The target, an outer membrane lipoprotein Omp10 homolog from Pseudomonadota: MKPFAILTLLATAAALASCQSQPRELRPMSSAPQATGVEGSWVDPNGIVSTFAGGTFSTRTTDTNQLLASGNYVNVSPTLVEINMTSLVRNTQSKVNCALATPAQLNCTTDSGAQFSLARRG

The starting antibody Fv: VH: EVQLQESGPSLVKPSQTLSLTCSVTGDSVTSGVWNWIRKFPGNKLEYMGYIFFNGVTYYNPSLKSRISITRDTSKNQYYLQLNSVTTEDTATYYCARTEPGIGLQYWGQGTTLTVSS VL: DVLMTQTPLSLPVSLGDQASISCRSSQSLNEVFDIDFLEWYLQKPGQSPKLLIYKVSNRASGVPDRFSGSGSGTDFTLKISRVEAEDLGVYYCFQSSQYPATFGAGTKLELK

Co-folded model of the target and the binder:
């Protein structure tokens, strides 16, 4: 794990422990997250939630909570993230590069050039 | 039920700034995705941009540095500003709310704005 | 930008006819989020656009079952099984899978 990659706390399993949207992390109590880096949850206008935690990336629907894709990410710089993900719906792999335009806005481009934007939710 | 209503001038001169207000009832502008769309003469629709519940914005690149979308949470309103207008900006302007996972479910009545000397 | 190509641009019908409108995207709409965020809107004269179909095939609340949508990826179709007078107007497809979100040019459904 990188000094720059914020680790997911050891106790990722407890659903009853946290004070923010974190599933809630553990010392979690010291963690009203400051909106730095990509860690946390993000939503697009269509209600797709993307979660970045401990090098792991996933996307889910908000209406049915269906897992759509999962993978990993690395911080290329303080504001740039590379995501390698597998679509569980299409069974395909892709690379996505995202830039933090602000602490609350993430602008992403797929390797085929498709663009989308995410707003921080937590 | 969510209701939206556009207001603003019906006539603006070229090179001026267009400013429109969307007044929202039945929901908070801090709780959803709030959009601007326009319809040109000839019935072509253009998606202009949005403002999120947390104030994050997205703008159509075709409008680049000319567009700004803002809000006033105490008045429950959001706004469109379009700088340096030309006659090509003559259109009917709509505000609309996205229902996540569904689409642009709630629309204002639209307001026609003419750009003319 | 994702180009949304509608055909036909004008569709003259008689009441009771079946109508079919095609929408083709220049890129696959399920590439980013694995869901085709493809919608159909109807704008009747003097009214605001009204959502008919979302996610390709789901009817919005209050939309009659004579409207149906189908397709995936890059090819999408709206069908009206029996055209009624209240169905006349301009139909638009719209994608929000990739930014900027884009509309088709519209298909005017009108009486012969």
């Amino acid at each position: 794990m990188k000094p720059f990659a914020i680790l997911t706390l050891l106790a990722t399993a407890a659903a009853l422990a946290s004070c923010q949207s974190q599933p809630r992390e553990l010392r979690p109590m010291s963690s009203a997250p400051q909106a730095t880096g990509v860690e946390g949850s993000w939503v697009d206008p269509n209600g797709i939630v993307s979660t970045f935690a401990g090098g792991t990336f996933s996307t889910r629907t908000t209406d049915t909570n269906q897992l759509l894709a999962s993978g990993n990410y690395v911080n290329v710089s303080p504001t740039l993230v590379e995501i390698n993900m597998t679509s569980l719906v299409r069974n395909t792999q892709s690379k996505v590069n995202c830039a933090l335009a602000t602490p609350a806005q993430l602008n992403c481009t797929t390797d085929s050039g498709a663009q989308f934007s995410l707003a921080r939710r937590g | 039920e969510v209701q939206l209503q556009e207001s603003g001038p019906s006539l603006v001169k070229p090179s001026q700034t267009l400013s429109l207000t969307c007044s929202v009832t039945g929901d908070s502008v801090t709780s959803g995705v709030w959009n601007w769309i326009r319809k040109f003469p000839g019935n072509k629709l253009e998606y202009m941009g949005y403002i999120f519940f947390n104030g994050v914005t997205y703008y159509n690149p075709s409008l680049k540095s000319r567009i700004s979308i803002t809000r006033d949470t105490s008045k429950n309103q959001y706004y469109l500003q379009l700088n340096s207008v030309t006659t090509e900006d003559t259109a009917t302007y709509y505000c609309a709310r996205t229902e996540p996972g569904i689409g642009l479910q709630y629309w204002g009545q639209g307001t026609t704005l003419t750009v003319s000397s | 930008d994702v180009l949304m190509t509608q055909t036909p641009l004008s569709l003259p019908v008689s009441l009771g006819d079946q109508a079919s409108i095609s929408c083709r995207s220049s890129q696959s709409l399920n590439e980013v989020f694995d869901i085709d965020f493809l919608e159909w809107y109807l704008q009747k004269p003097g009214q605001s656009p009204k959502l008919l179909i979302y996610k390709v095939s789901n009817r919005a609340s209050g939309v009659p079952d004579r409207f149906s949508g189908s397709g995936s990826g890059t090819d999408f179709t709206l069908k009206i099984s029996r055209v009624e007078a209240e169905d006349l107007g301009v139909y638009y497809c719209f994608q929000s899978s990739q930014y900027p979100a884009t509309f088709g040019a519209g298909t005017k459904l009108e009486l012969k």

Numbering runs sequentially along each chain. Antibody residues are labelled heavy or light, and unlabelled residues are the target's. All structures and binding outcomes here are computed, not measured.

The site spans several strands and their loops. Heavy Val33, Tyr50 and Phe52 gather around Pro45, while heavy Gly101 and light Ser96 hydrogen-bond to Asn46. Light CDR1 covers Ile48, Leu68 and Phe116, and light CDR3 meets the strand carrying Gln115. The starting Fv is the first parent sequence, replaced only when a mutant outranks it.

## Mutant 1

Heavy p.Phe52Tyr + heavy p.Val56Ile + light p.Val32Thr + light p.Tyr99Glu leaves computed binding about level. Heavy Tyr52 adds hydrogen bonds to the Val43 and Asp44 backbone, and light Glu99 bonds to Ser117. Bonds to Arg90, Gln105 and Arg120 disappear, perhaps cancelling the gain.

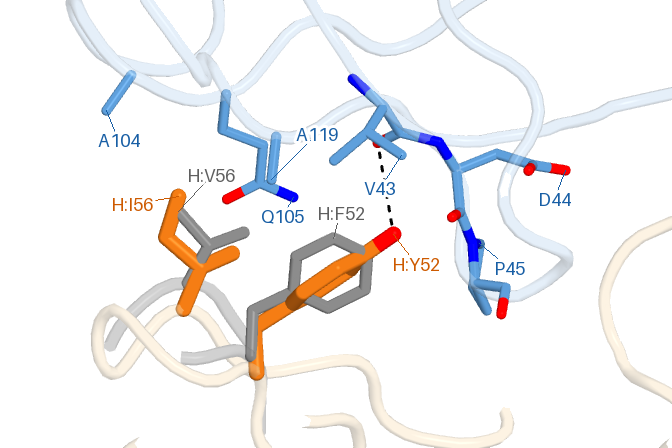
Heavy p.Phe52Tyr and p.Val56Ile near Pro45 and Ala119, with old side chains gray, new ones orange and target residues blue. The close-ups each come from a single predicted structure, whose polar contacts are dashed; a bond that most other predictions lack is treated as absent in the text.

## Mutant 2

Heavy p.Phe52Tyr + heavy p.Pro100Ser + light p.Asp34Thr + light p.Tyr99His ranks alongside the parent sequence. Light Thr34 gives up a salt bridge to Arg90 and a hydrogen bond to Ser87, while heavy Tyr52 and light His99 gain bonds. That salt bridge may be dispensable.

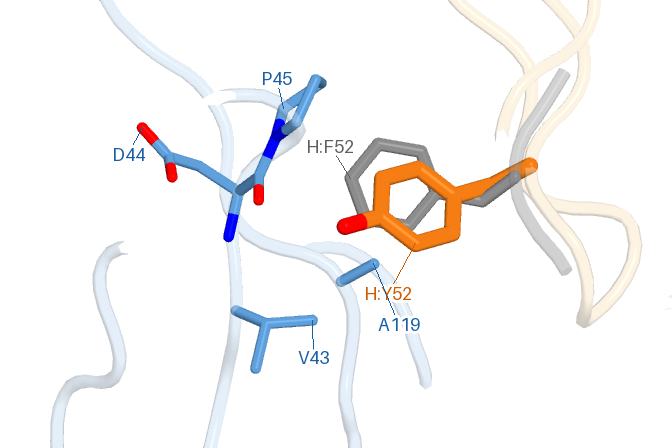
Heavy p.Phe52Tyr beside Val43, Asp44 and Pro45.

## Mutant 3

With heavy p.Phe53Trp + light p.Asp34Tyr + light p.Phe37Arg + light p.Lys55Arg, computed binding goes down sharply. Light Arg55 keeps the salt bridge to Asp63, but light Tyr34 leaves Arg90 for Met85 and Ser94. Light Arg37 puts charge against hydrophobic Ile48, one plausible cost among several.

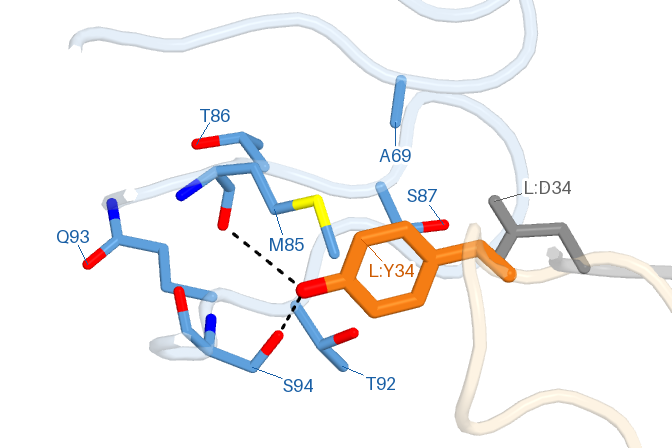
Light p.Asp34Tyr near Met85, Ser87 and Ser94.

## Mutant 4

Heavy p.Tyr50Phe + heavy p.Phe53Trp + light p.Phe37Leu + light p.Ser96Asp is expected to be a much weaker binder. The antibody shifts, light Leu37 misses Ile48, and heavy CDR2 loses contacts. Bulky heavy Trp53 features in both steep drops so far, though never alone.

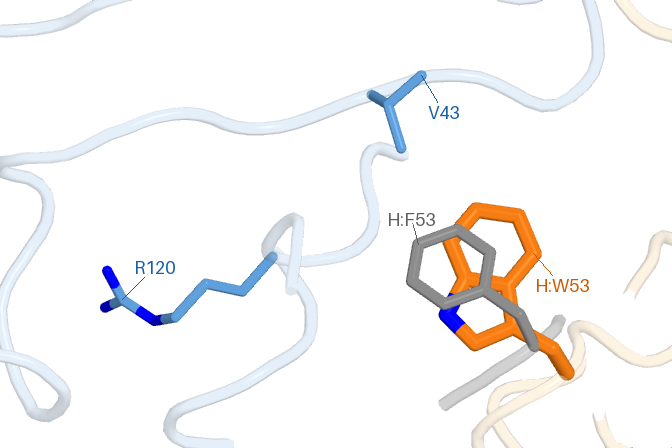
Heavy p.Phe53Trp beside Val43 and Arg120.

## Mutant 5

Light p.Gln98Asn makes little difference to computed binding. The shorter amide still touches Ala114 and adds a hydrogen bond to the Gln115 backbone, while light Phe33 loses Asp44. A new bond may merely replace one to water.

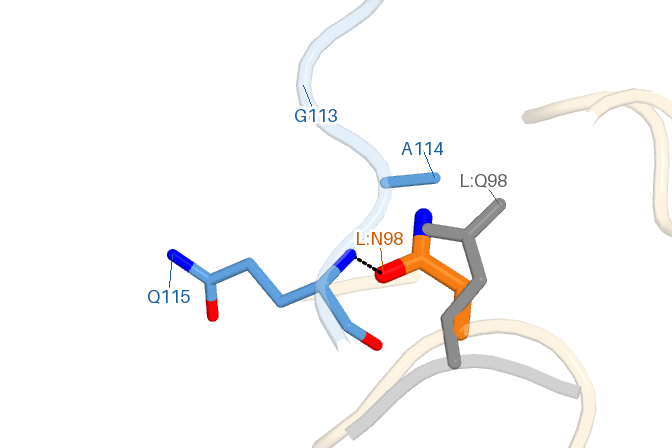
Light p.Gln98Asn beside Ala114 and Gln115.

## Mutant 6

Heavy p.Asn54Ser + heavy p.Val56Thr ranks lower. In CDR2, the shorter heavy Ser54 no longer bonds to the Arg120 backbone, and the more polar heavy Thr56 loses Ala104. Either could loosen this edge of the interface.

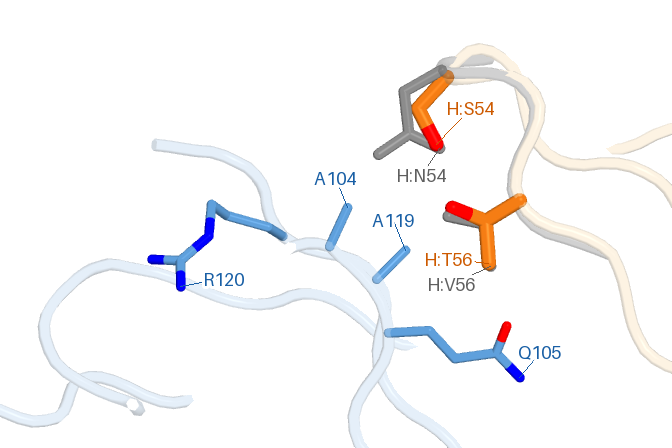
Heavy p.Asn54Ser and p.Val56Thr near Ala104, Ala119 and Arg120.

## Mutant 7

Light p.Gln98Val + light p.Tyr99Leu is expected to be a stronger binder and becomes the parent sequence. Light Val98 stays against Ala114. Light Leu99 preserves the backbone bond to Gln115 but leaves Pro45 to lie along Gln115, Phe116 and Ser117. Aliphatic side chains seem to suit this strand, though the credit cannot be divided.

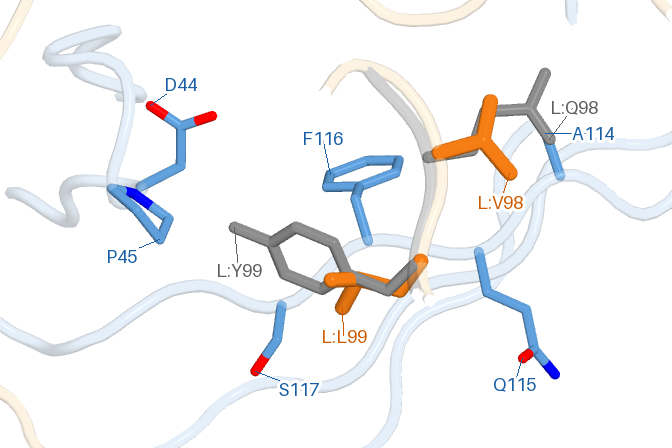
Light p.Gln98Val and p.Tyr99Leu along Ala114 to Ser117.

## Mutant 8

Computed binding goes up with heavy p.Gly101Met, which is carried forward. Glycine offered only a backbone hydrogen bond to Asn46. Methionine retains it and extends from CDR3 across Gly47, Ile48, Thr61 and Asp63. Its flexible, nonpolar side chain probably covers surface that glycine left bare.

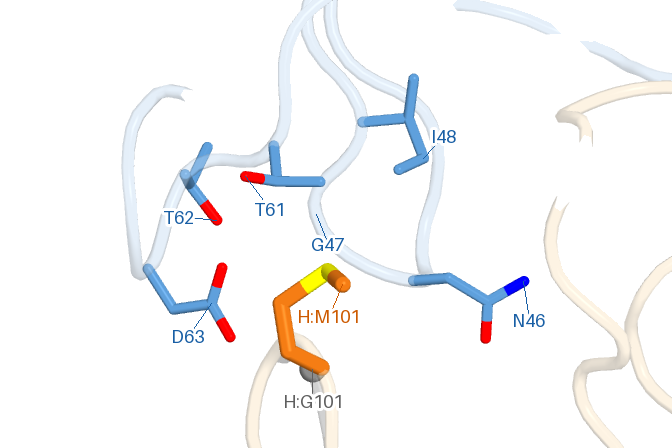
Heavy p.Gly101Met among Gly47, Ile48, Thr61 and Asp63.

## Mutant 9

Heavy p.Tyr50Glu + light p.Asp34Val + light p.Phe37Pro + light p.Leu99Phe ranks far lower. Light Val34 loses hold of the target, light Pro37 only grazes Asn46, and light Phe99 keeps just its backbone bond. Heavy Glu50 also brings charge to nonpolar Pro45. New contacts from heavy Tyr58 apparently cannot compensate.

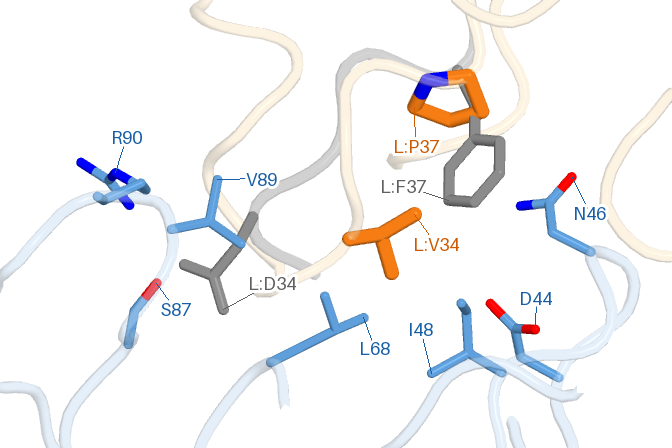
Light p.Asp34Val and p.Phe37Pro near Asn46, Ile48 and Arg90.

## Mutant 10

For heavy p.Pro100Ala + light p.Ile35Phe, computed binding goes down. Heavy position 100 remains marginal to the interface, while light Phe35 adds Ile48 and Thr61 to its Leu68 contact. These contacts do not explain the decline, although the ring might crowd heavy Met101, which touches those same added residues.

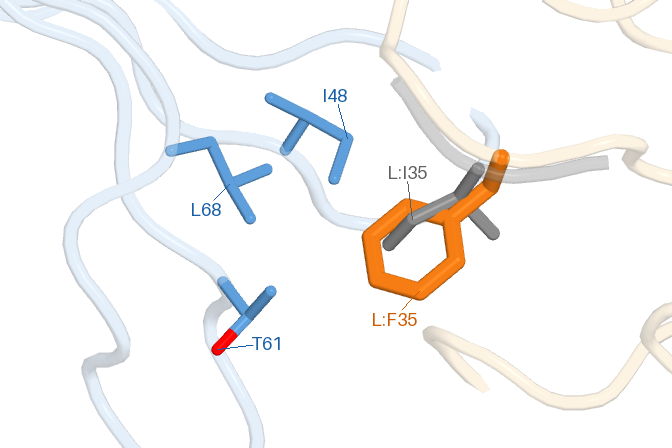
Light p.Ile35Phe near Ile48, Thr61 and Leu68.

## Mutant 11

Heavy p.Tyr50Leu + heavy p.Pro100Leu holds about the same rank. Heavy Leu50 still rests against Pro45, and heavy Leu100 settles onto Gly47. An aromatic ring appears optional at heavy position 50.

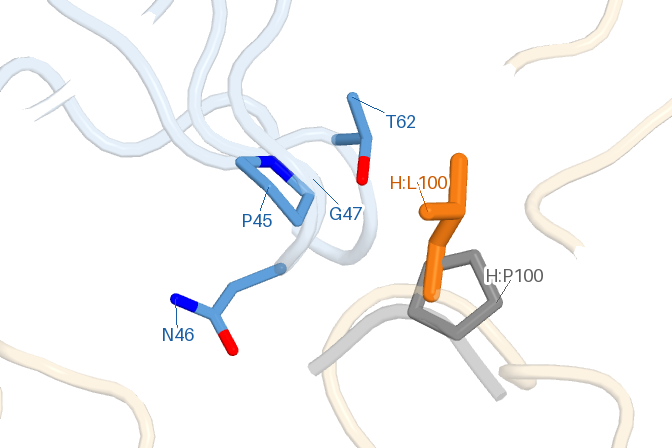
Heavy p.Pro100Leu near Gly47 and Thr62.

## Mutant 12

A much weaker binder is expected from heavy p.Tyr50Lys + light p.Ser97Thr. Heavy Lys50 still meets Pro45, but heavy Phe52 loses Val43 and Asp44, and light Thr97 only brushes the target. As with glutamate, charge beside Pro45 is a suspect, though neither change is isolated.

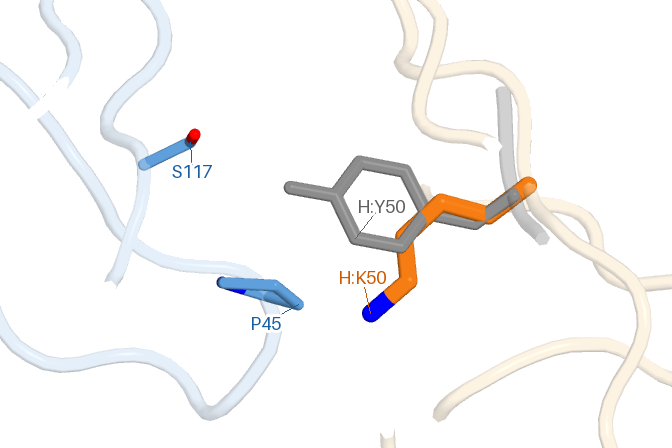
Heavy p.Tyr50Lys near Pro45 and Ser117.

## Mutant 13

On its own, light p.Glu31Tyr ranks lower. Glutamate hydrogen-bonded to Ser112 and, through its backbone, to Arg90. Tyrosine loses both bonds and simply leans on Ser112 and Ala114, suggesting that this polar spot prefers hydrogen bonding to bulk.

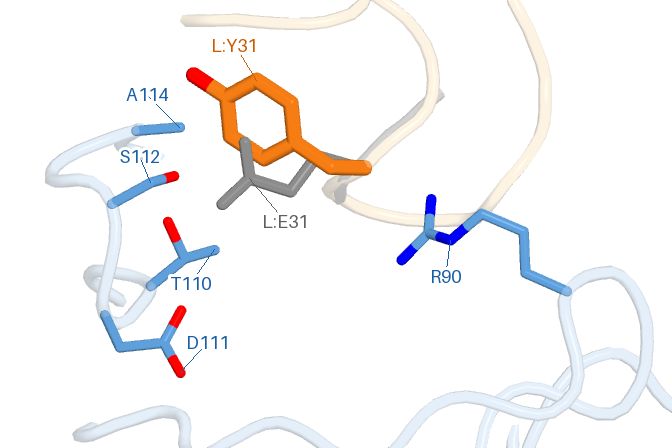
Light p.Glu31Tyr near Arg90, Ser112 and Ala114.

## Mutant 14

Light p.Val32Ile + light p.Asp34Gly + light p.Val98Met + light p.Ala101Phe ranks higher, giving a new parent sequence. Light Ile32 reaches Ala114 as well as Phe116, light Met98 stays on Ala114, and light Phe101 meets Pro45 where alanine made no lasting contact. Light Gly34 surrenders the Arg90 salt bridge. Added hydrophobic burial plausibly outweighs that loss, but no single change can claim the gain.

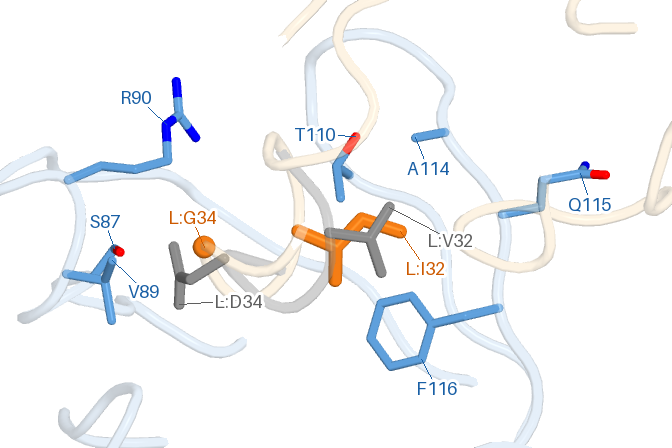
Light p.Val32Ile and p.Asp34Gly near Arg90, Ala114 and Phe116.

## Mutant 15

Computed binding scarcely moves with heavy p.Phe52Ile + heavy p.Phe53Ile + light p.Asn30Asp + light p.Ile35Met. Heavy Ile52 largely withdraws from Val43 to Pro45, while heavy Ile53 gains Ala119 and Arg121, possibly compensating. Light Asp30 only skims Arg90, and light Met35 trades Leu68 for Thr61.

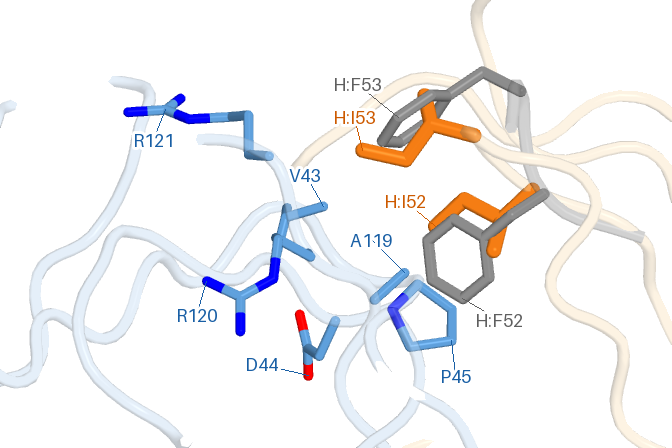
Heavy p.Phe52Ile and p.Phe53Ile near Val43, Pro45 and Ala119.

## Mutant 16

Light p.Phe33Leu + light p.Phe37Ile ranks much like the parent sequence. Light Leu33 keeps Ile48 and Thr59 and exchanges Phe116 for Leu68. Light Ile37 retains only Asn46, so losing Ile48 here is unlikely by itself to explain mutant 4.

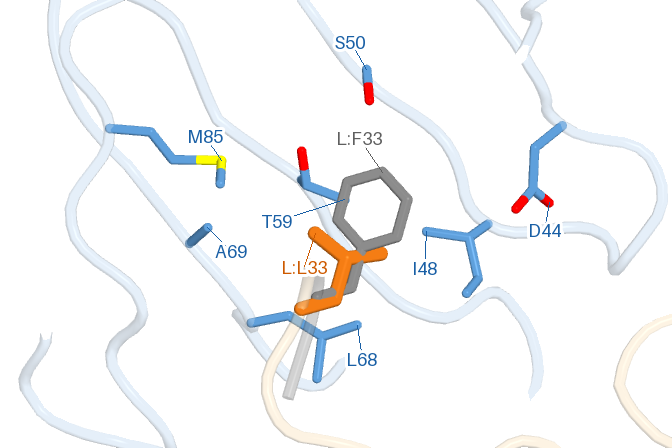
Light p.Phe33Leu near Ile48, Thr59 and Leu68.

## Mutant 17

Light p.Ile35Met alone leaves computed binding essentially unchanged. Methionine again swaps Leu68 for Thr61, and light Glu31 loses a bond to Thr110. Either aliphatic side chain seems acceptable here.

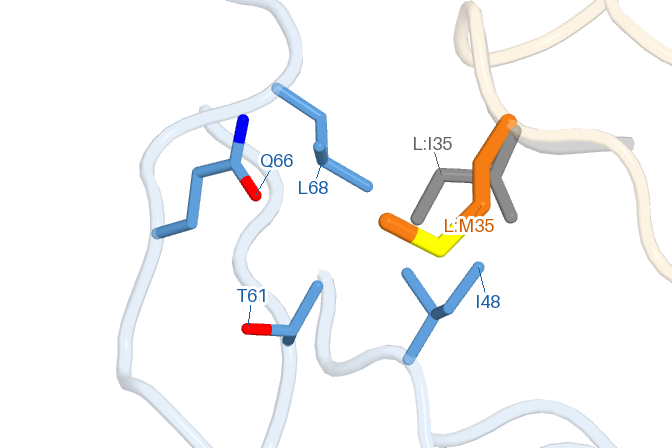
Light p.Ile35Met between Thr61 and Leu68.

## What the predictions favor

The best design is mutant 14: VH: EVQLQESGPSLVKPSQTLSLTCSVTGDSVTSGVWNWIRKFPGNKLEYMGYIFFNGVTYYNPSLKSRISITRDTSKNQYYLQLNSVTTEDTATYYCARTEPMIGLQYWGQGTTLTVSS VL: DVLMTQTPLSLPVSLGDQASISCRSSQSLNEIFGIDFLEWYLQKPGQSPKLLIYKVSNRASGVPDRFSGSGSGTDFTLKISRVEAEDLGVYYCFQSSMLPFTFGAGTKLELK

It carries heavy p.Gly101Met + light p.Val32Ile + light p.Asp34Gly + light p.Gln98Met + light p.Tyr99Leu + light p.Ala101Phe. With a confidently modelled interface, it is expected to be a much stronger binder than the starting Fv.

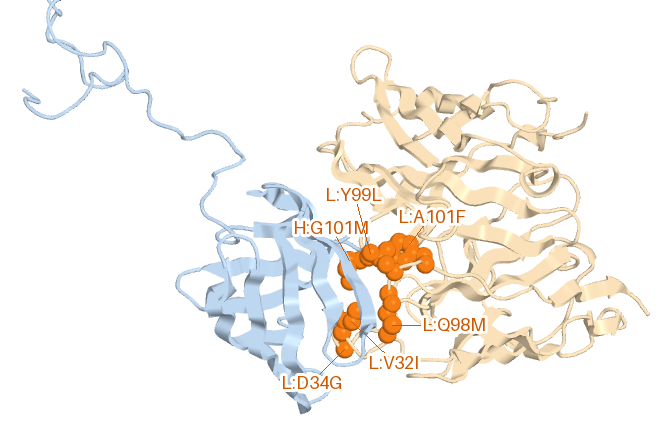
The final complex, with the target pale blue, the antibody pale orange and changed side chains as orange spheres.

The predictions favor nonpolar coverage around retained hydrogen bonds. Pro45 is enclosed by hydrophobic side chains at heavy 33, 50 and 52 and light 101. Methionine at heavy 101, the only gain traced to one change, covers Ile48 and Thr61. Aliphatic residues at light 32, 98 and 99 suit the strand from Ala114 to Ser117, while light 33 and 37 accept aromatic or certain aliphatic residues.

The polar contacts to keep are heavy 101 and light Ser96 with Asn46, the light 99 backbone with Gln115, light Glu31 with Arg90 and Ser112, and probably heavy Asn54 with Arg120. Light Lys55 pairs with Asp63, whereas the Arg90 salt bridge appears expendable.

Tyrosine at light 31 is disfavored. On evidence from combined changes only, the predictions also argue against charge at heavy 50, tryptophan at heavy 53, phenylalanine at light 35, and arginine or proline at light 37.